Changes to an antibody Fv modelled against a plant O-methyltransferase dimerisation domain-containing protein

The target is a plant O-methyltransferase dimerisation domain-containing protein from Actinomycetes.

Target sequence: MTFNLQATRDVVEIITGGWRAQALYTAVKLGLPDHVEAGRTTRSELAESAGVNEEGIQRLMRLLVAMGVFEGNGSTGYRNTEVSAALLDGPSPCATCACSTARSSTPPGDTPTTP

Starting Fv, with heavy (HC) and light (LC) chains each numbered sequentially: VH: EVKLEESGGGLVQPGGSMKLSCAASGFTFSIKSFDWVRQSPEKGLEWVAEIHAPEDGGAIHYAESVKGRFTVSRDDSKSSVYLQMNSLRAEDTGIYYCSGNDEKYWGQGTLVTVSA VL: QVVLTQSPGIMSASPGEKVTITCSASSSVERMYWFQQKPGTSPKLWIYSASNLRSGVPARFRGSGSGTSYSLTISRMEAEDAATYYCQQRYGGLKTFGGGTKLEIK

Predicted structure:
């Protein structure tokens, strides 16, 4: 039996696509791009303004920074990029699309939103 | 319940040294930044130093008035923050507060008196 | 170094009166914060990033301003609001407090 590295890589890309979509959905649902734009930029400030715990913000922002959605860190403060700026408040097709895509992958027994 | 408790203050002569400690509990210490802030009747509140979470690169910043004389450090295994103060001056007299998590939490302070 | 000038240094207000405390910076700052302190207690973070009330702060408080000019407003003074208020700026990893405004109840 021959292991196919390209097929394995393709499966990982499909699986991680679901994780990326969920992370993006959560960022939009929590209003993180809008909070950052308004000057609420540290991990503590994002947690307070979004009403979630800091450990959750840390895990989410670590992934979003790795994806290139945000820049910076929780102590100095995060910054919007062109990617997260496309999700800013208003009638944005990107923000609407991110929310719709994430909802289609509902986990068993859970809400469509995390963390 | 979040708790910050400073210790190590007291009387010291000019030119002397002193080390303050701050014991923290009730939150995830390793993802928090911490500050030292002092207060005196002459100057009011004066920020002294900040130390970032190690995950965020562990940056350290000092007020110009203490740079080169004071050293802030943290020991995450003990959930503690420290302020080593050297070459103390009369103007360093005050109540020293430990504050944590972007200055959301504050201890009760420890008095430092620098007097001949 | 950024210098913050608070005005007034001391003021009194009657219950129900509108109170405004100002904080002027010597140069533009990145973020402005407000702290409340009562005698014999530690400072409390009151307003973060210019205009955001910390959880538990009464809605009668408001923070506003940008650039070099910031203010804290109490729409209707209450006895429990008597305290000293400090502004704090943050820029380039450095922090500076204002001199404080002592607010007393008449």
């Amino acid at each position: 039996m021959t292991f196919n590295l390209q097929a394995t890589r393709d499966v990982v890309e499909i699986i991680t696509g679901g994780w990326r979509a969920q992370a993006l959905y959560t960022a939009v649902k929590l209003g993180l791009p809008d909070h950052v734009e308004a000057g609420r930029t540290t991990r503590s400030e994002l947690a307070e303004s979004a009403g979630v715990n800091e450990e959750g913000i840390q895990r989410l922002m670590r992934l979003l920074v790795a994806m290139g959605v945000f820049e910076g860190n929780g102590s100095t403060g995060y910054r919007n990029t062109e990617v997260s700026a496309a999700l800013l408040d208003g009638p944005s097709p990107c923000a609407t699309c991110a929310c719709s895509t994430a909802r289609s992958s509902t986990p068993p027994g859970d809400t469509p939103t995390t963390p | 319940e979040v708790k910050l408790e400073e210790s190590g203050g007291g009387l010291v002569q000019p030119g002397g040294s002193m080390k303050l400690s701050c014991a923290a509990s009730g939150f995830t210490f390793s993802i928090k930044s911490f500050d030292w802030v002092r207060q005196s009747p002459e100057k009011g509140l004066e920020w002294v130093a900040e130390i970032h979470a190690p995950e965020d690169g562990g940056a350290i910043h000092y007020a110009e008035s203490v740079k080169g004389r004071f050293t802030v450090s943290r020991d995450d295994s003990k959930s503690s923050v420290y302020l080593q103060m050297n070459s103390l001056r009369a103007e360093d007299t005050g109540i020293y507060y430990c504050s944590g998590n972007d200055e959301k939490y504050w201890g009760q302070g420890t008095l430092v008196t620098v007097s001949a | 170094q950024v210098v913050l000038t608070q005005s007034p240094g001391i003021m009194s207000a009657s219950p129900g009166e509108k109170v405004t405390i100002t904080c002027s910076a010597s140069s533009s700052v990145e973020r402005m914060y407000w702290f409340q302190q009562k005698p014999g207690t530690s400072p409390k973070l009151w307003i973060y990033s210019a205009s955001n009330l910390r959880s538990g702060v009464p809605a009668r408080f408001r923070g506003s301003g940008s650039g070099t000019s910031y203010s804290l407003t109490i729409s209707r003074m209450e006895a429990e609001d008597a305290a000293t208020y400090y502004c704090q700026q943050r820029y380039g990893g450095l922090k500076t407090f204002g001199g404080g405004t002592k607010l007393e109840i008449k």

The structures and binding effects described here may be plausible, but all of them are computed and none is measured.

The first mutant is HC D56H, in CDR-H2. The aspartate forms a salt bridge with the target's R43 and lies along its N73–S75 loop, hydrogen bonding to the backbone of G74 and S75 and to the S75 side chain. In the prediction, HC D56H appears severely detrimental to binding, so the starting sequence remains the working design. The mutant cannot be placed on the target with any confidence. Histidine is bulkier and has no negative charge, so it probably cannot both pair with the arginine and fit against the loop.

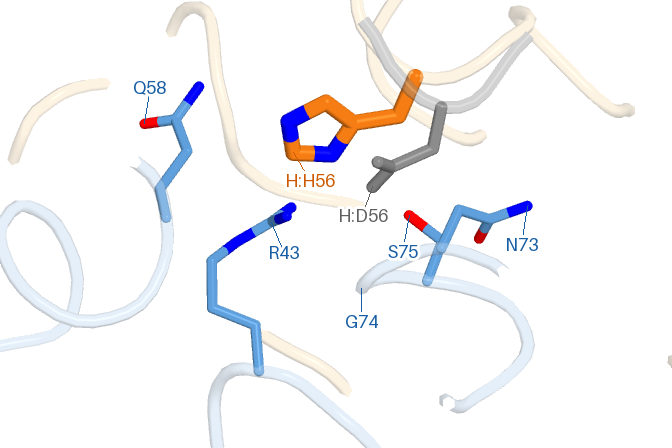
HC D56H overlaid on the starting pose near target R43 and N73–S75, with the old side chain gray, the new one orange and target residues blue. Here and below, any dashes link polar atoms that lie close in one sampled model; the text goes by what most predictions agree on, which may be fewer bonds.

HC I31S changes a CDR-H1 isoleucine whose backbone hydrogen bonds to target R43 and whose side chain rests against R43, E54 and E55. The change is predicted to be unfavorable for binding and is dropped. Serine keeps the backbone bond but none of the packing, and HC T28 and HC E55 also lose their packing against target E55 and Q58, respectively. Charged side chains have nonpolar stems, and the isoleucine likely covers these in a way that serine cannot.

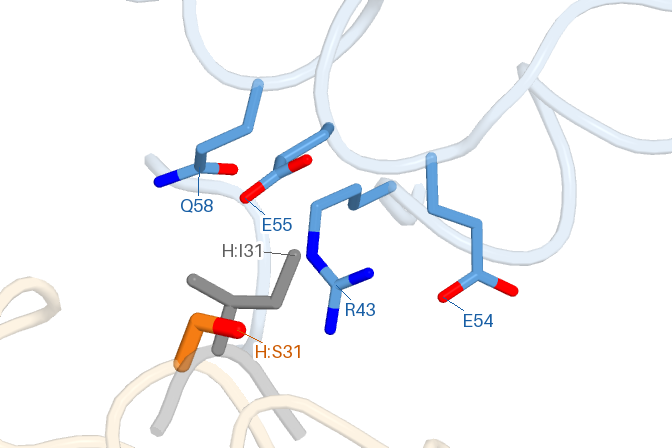
HC I31S with target R43, E54, E55 and Q58.

In CDR-L2, LC N52S replaces an asparagine that hydrogen bonds to target R40 and leans against it. After this change the binder is predicted to bind tighter, and the mutant becomes the working design. Serine keeps the hydrogen bond and gives up the packing. A shorter side chain may make that bond more easily, but the contacts do not really account for the gain.

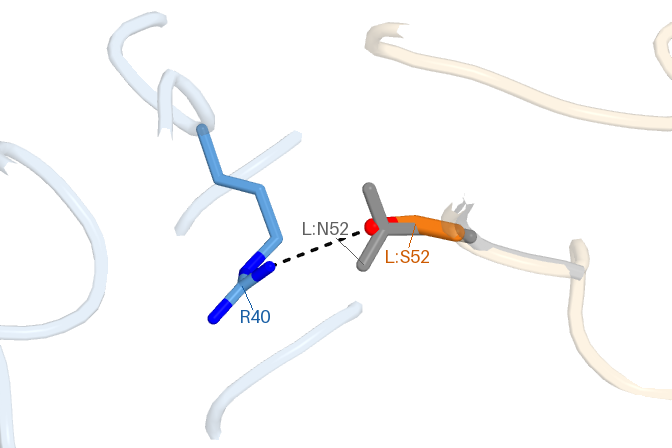
LC N52S with target R40.

HC S33L alters a CDR-H1 serine that only grazes target S75. Should it be adopted, the target is expected to be held far more weakly, so the serine stays. No reliable pose emerges for the mutant. A light contact need not mean spare room, and a branched, nonpolar leucine may be a poor fit beside this polar loop.

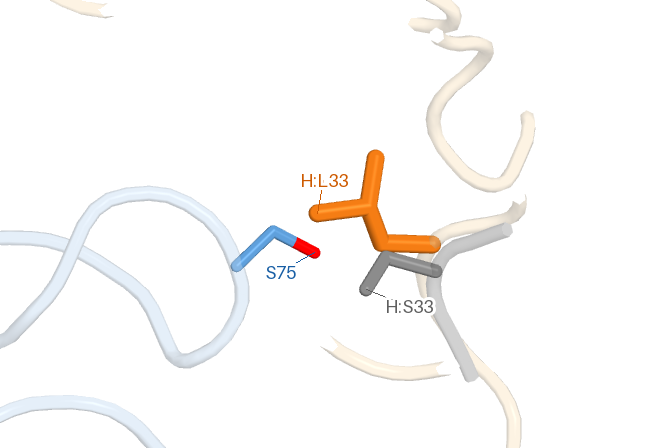
HC S33L overlaid on the working design's pose, with target S75.

The next mutant combines HC D56S/LC R54K. HC D56 has its salt bridge to target R43 and its hydrogen bonds along N73–S75, now including one from its own backbone to N73, while LC R54 in CDR-L2 just brushes target E48. The pair appears strongly detrimental to predicted binding and is discarded. The Fv settles in a different pose, with HC S56 against target A50 and LC K54 skimming E37. Losing the aspartate's network is the likelier cause, given the histidine result, though the two changes are not separated here.

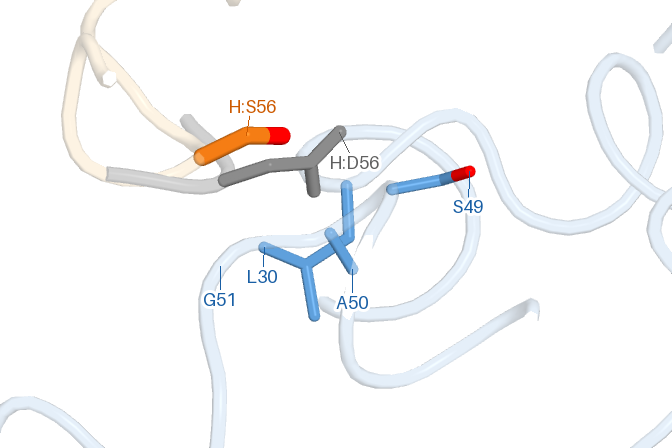
HC D56S, with the earlier binder overlaid on the mutant's pose, near target L30, S49, A50 and G51.

LC Y33S/LC S52F changes two light-chain contacts. The CDR-L1 tyrosine lies against target E45 and hydrogen bonds to it, and the serine hydrogen bonds to target R40. The combination is computed to be about neutral for binding, and the working design stands. LC S33 makes no lasting contact, while LC F52 trades the hydrogen bond for packing against target A38 and R40. HC H52 also slips off target T76, and LC Y48 off E48. The new ring may offset the loss of the tyrosine, or neither change may matter much.

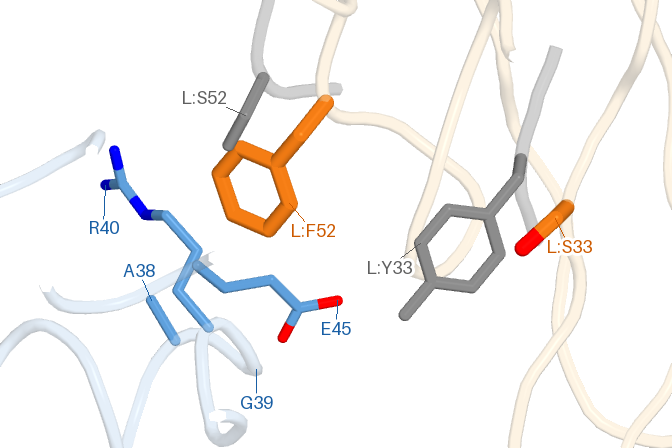
LC Y33S/LC S52F with target A38, G39, R40 and E45.

HC D56H now comes up again, this time in the design carrying LC N52S, where the aspartate still engages target R43 and N73–S75. With histidine there, the binder is predicted to bind far more loosely, and the change is not kept. Once more the model finds no convincing placement. The serine at LC 52 evidently does not make up for what the aspartate supplies.

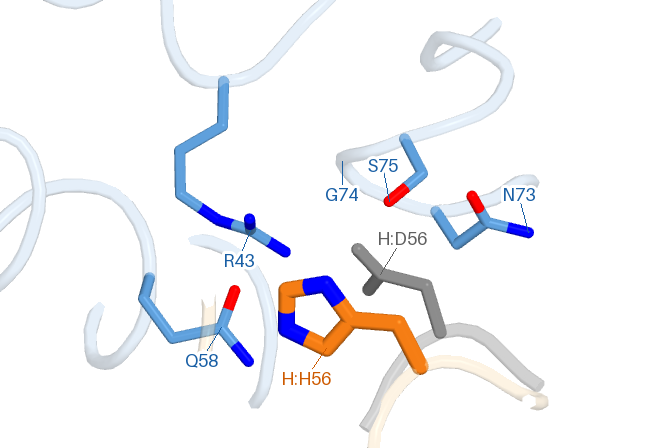
HC D56H overlaid on the working design's pose, with target R43, Q58 and N73–S75.

HC D56Y/LC S49D replaces that same aspartate, with its bonds to target R43 and the loop, along with a CDR-L2 serine that hydrogen bonds to the backbone of target G39. Should both be adopted, the modelled hold on the target is much weaker, so neither goes forward. The pose is too uncertain for contacts to be read. Tyrosine, like histidine and serine, lacks the charge that complements R43, but the light-chain change could also contribute.

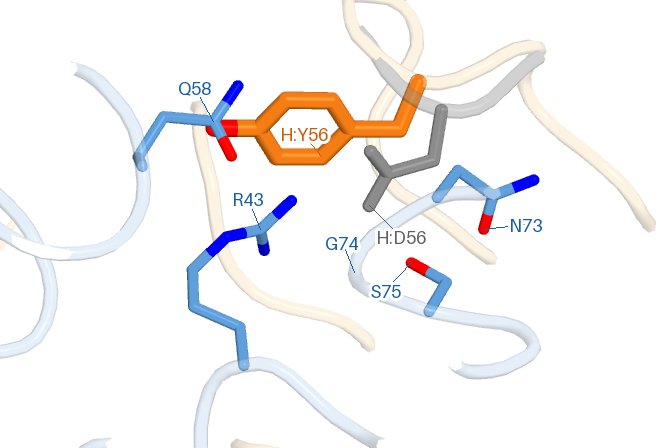
HC D56Y overlaid on the working design's pose, with target R43, Q58 and N73–S75.

HC D102N is in CDR-H3, where the aspartate hydrogen bonds to target T42, sits against it, and lies close to the like charge of E45. The change appears detrimental to binding in the model, and the aspartate is retained. Asparagine removes the apparent repulsion and hydrogen bonds to both T42 and E45, although the packing against T42 goes. On paper that looks like a good exchange, so the contacts do not explain the result.

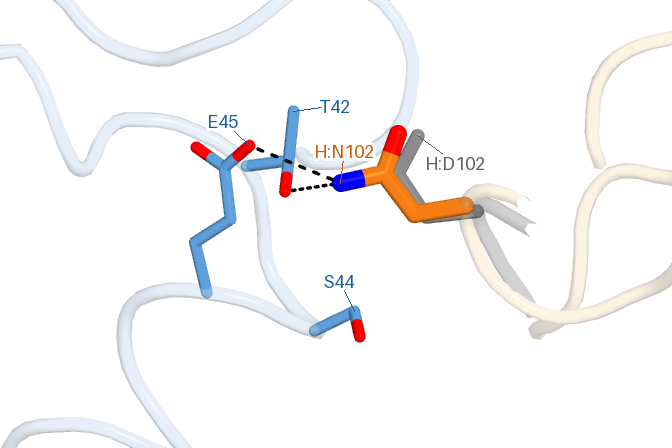
HC D102N with target T42, S44 and E45.

LC S49D is then made alone, replacing the serine that bonds to the target's G39 backbone. It is predicted to be highly unfavorable for binding and is set aside. The aspartate touches G39 without the hydrogen bond, and across the interface HC K32 loses its packing against target E54. A carboxylate cannot donate a hydrogen bond as a hydroxyl can, and it probably brings unwelcome charge near target E45. This change could therefore have been enough to spoil the earlier double mutant.

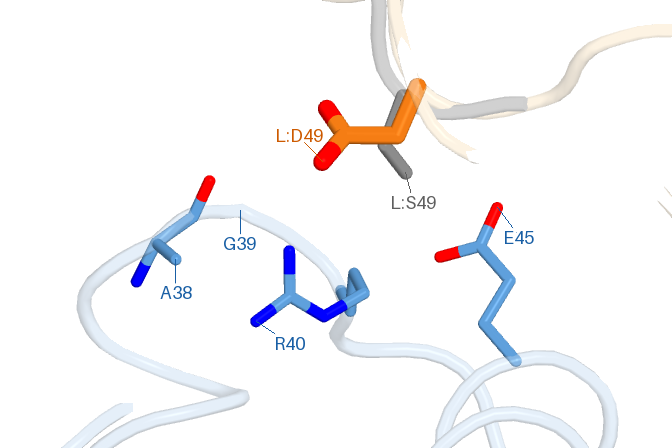
LC S49D with target A38, G39, R40 and E45.

HC N101S shortens a CDR-H3 asparagine that hydrogen bonds to target E54. After this change, tighter binding is expected, and it joins LC N52S in the working design. Serine keeps the bond to E54 and reaches target S44 through both its side chain and its backbone. HC K104 also gains a hydrogen bond to S44, while target E55 picks up a backbone hydrogen bond from HC T28 and a salt bridge from HC K32. HC H52 loses its packing against target T76. The smaller residue probably lets the heavy chain seat more closely on the helical part of the site.

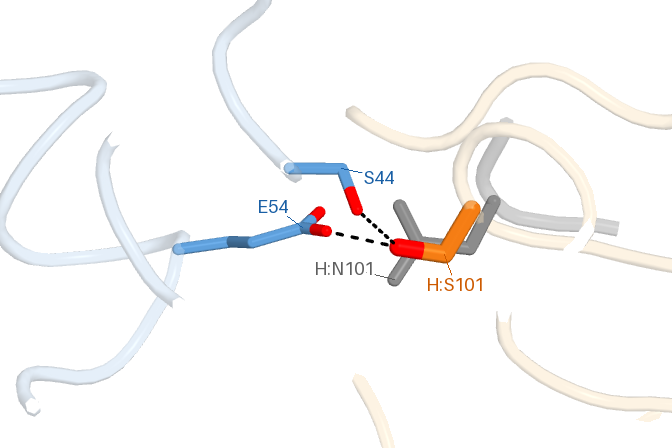
HC N101S with target S44 and E54.

HC S33D/LC R31K changes two residues that are only loosely engaged at this stage. The serine grazes target S75, and the CDR-L1 arginine skims G39, T41, E45 and T76. Should the pair be adopted, the target is predicted to be held more tightly, and both changes are carried forward. HC D33 forms a salt bridge with target R43 and nestles against S75 with a hydrogen bond. LC K31 forms a salt bridge with target E45 and hydrogen bonds to T41 and the G39 backbone. In exchange, HC I31 loses its packing against R43 and E54, and HC K32 its salt bridge with E54. Both new residues meet opposite charges, so either or both may be responsible. The contrast with leucine suggests that HC 33 suits a compact, polar side chain.

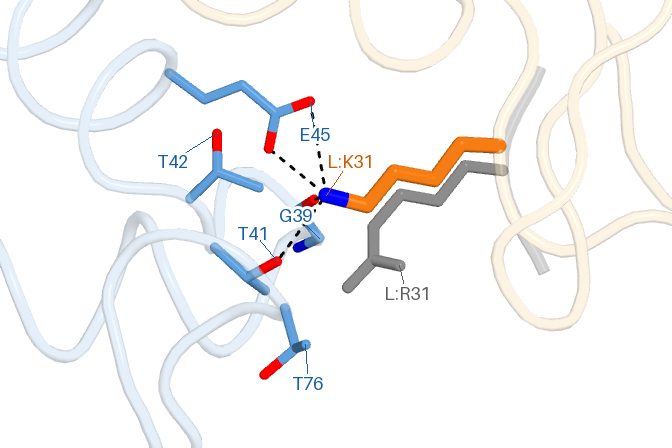
LC R31K with target G39, T41, T42, E45 and T76.

LC S52K returns to the serine that hydrogen bonds to target R40. The change appears inconsequential for computed binding and is not taken up. Lysine lies along R40, bringing like charges together. LC S49 loses its hydrogen bonds to target G39 and E45, and HC D102 its packing against T42, but LC Y33, LC Y48 and LC S49 gain packing against target E45, S49 and R40, respectively. These gains and losses may roughly cancel.

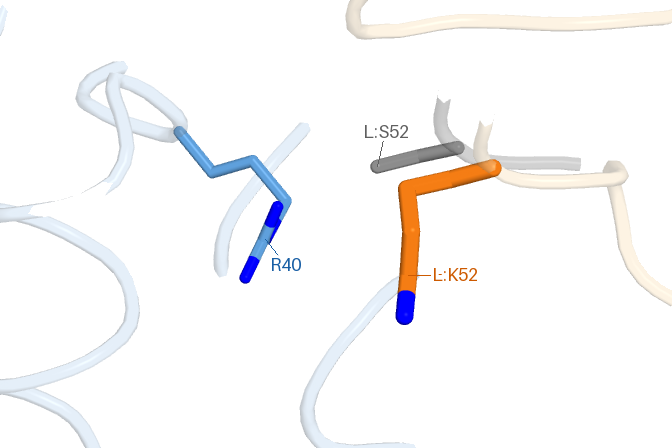
LC S52K with target R40.

LC S52N puts the original asparagine back in place of the serine bonded to target R40. The reversion is predicted to be essentially neutral for binding, and the serine stays. Asparagine keeps the hydrogen bond and again leans on R40, while LC S49 loses its bond to target E45. Serine's earlier advantage does not show up here, so it may depend on the rest of the design.

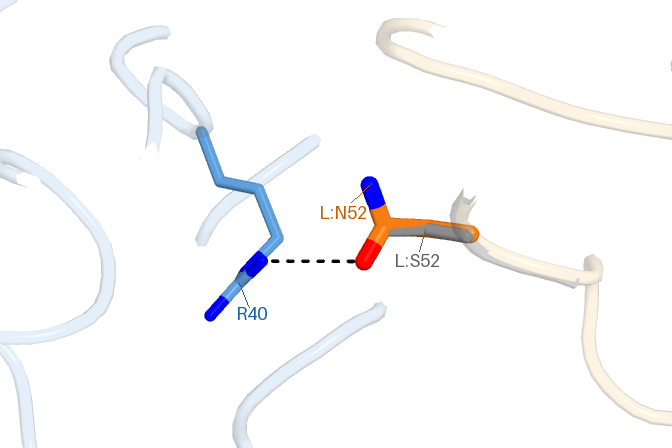
LC S52N with target R40.

HC K32S/LC K95R changes a CDR-H1 lysine that rests against target E54 and forms a salt bridge with E55, together with a CDR-L3 lysine that makes no persistent contact. After these changes the binder is expected to bind much as before, and the working design is unchanged. HC S32 only brushes target R43, and LC R95 remains unengaged. HC I31 regains packing against target E54 and LC Y33 against E45, which may compensate for the lost salt bridge.

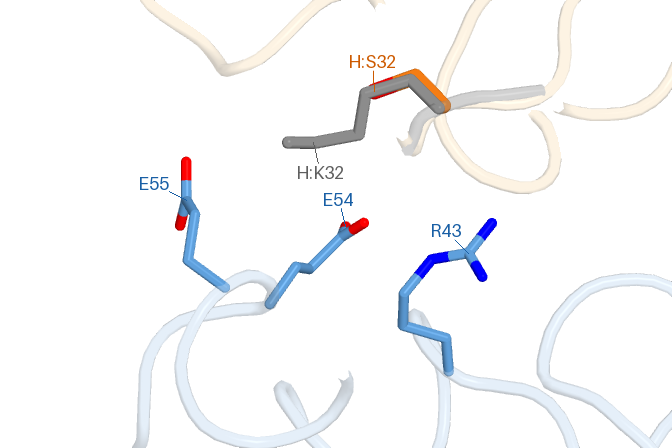
HC K32S with target R43, E54 and E55.

The best design overall carries HC S33D/HC N101S/LC R31K/LC N52S. It is predicted to bind far better than the starting Fv, and its interface is modelled with confidence.

Final sequence: VH: EVKLEESGGGLVQPGGSMKLSCAASGFTFSIKDFDWVRQSPEKGLEWVAEIHAPEDGGAIHYAESVKGRFTVSRDDSKSSVYLQMNSLRAEDTGIYYCSGSDEKYWGQGTLVTVSA VL: QVVLTQSPGIMSASPGEKVTITCSASSSVEKMYWFQQKPGTSPKLWIYSASSLRSGVPARFRGSGSGTSYSLTISRMEAEDAATYYCQQRYGGLKTFGGGTKLEIK

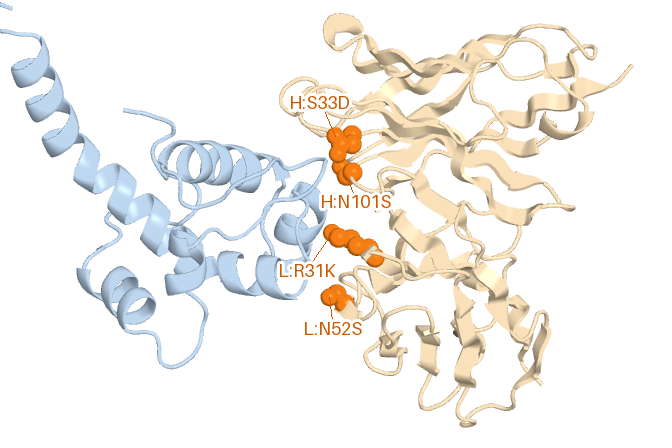
The final complex, with the target pale blue, the binder pale orange and the side chains that differ from the start as orange spheres.

For this target, the predictions favor compact acidic side chains facing R43 and the N73–S75 loop. Aspartate at HC 56 looks the hardest to replace, and a second aspartate at HC 33 fits the same patch. They also favor a nonpolar isoleucine at HC 31 against the target helix bearing E55, a small hydroxyl at HC 101 to bond with target S44 and E54, and aspartate over asparagine at HC 102 beside target T42. On the light chain, the favored design meets the target's G39 backbone and E45 with hydrogen-bond donors, serine at LC 49 and lysine at LC 31, although the lysine's benefit is seen only together with HC D33.

LC 52, facing target R40, seems tolerant, and LC Y33 and HC K32 can each be lost at little predicted cost, at least in the pairs tried. The changes to avoid are removing the charge at HC 56 or HC 102, putting leucine's nonpolar bulk at HC 33, trimming HC 31 to serine, and placing an acid at LC 49.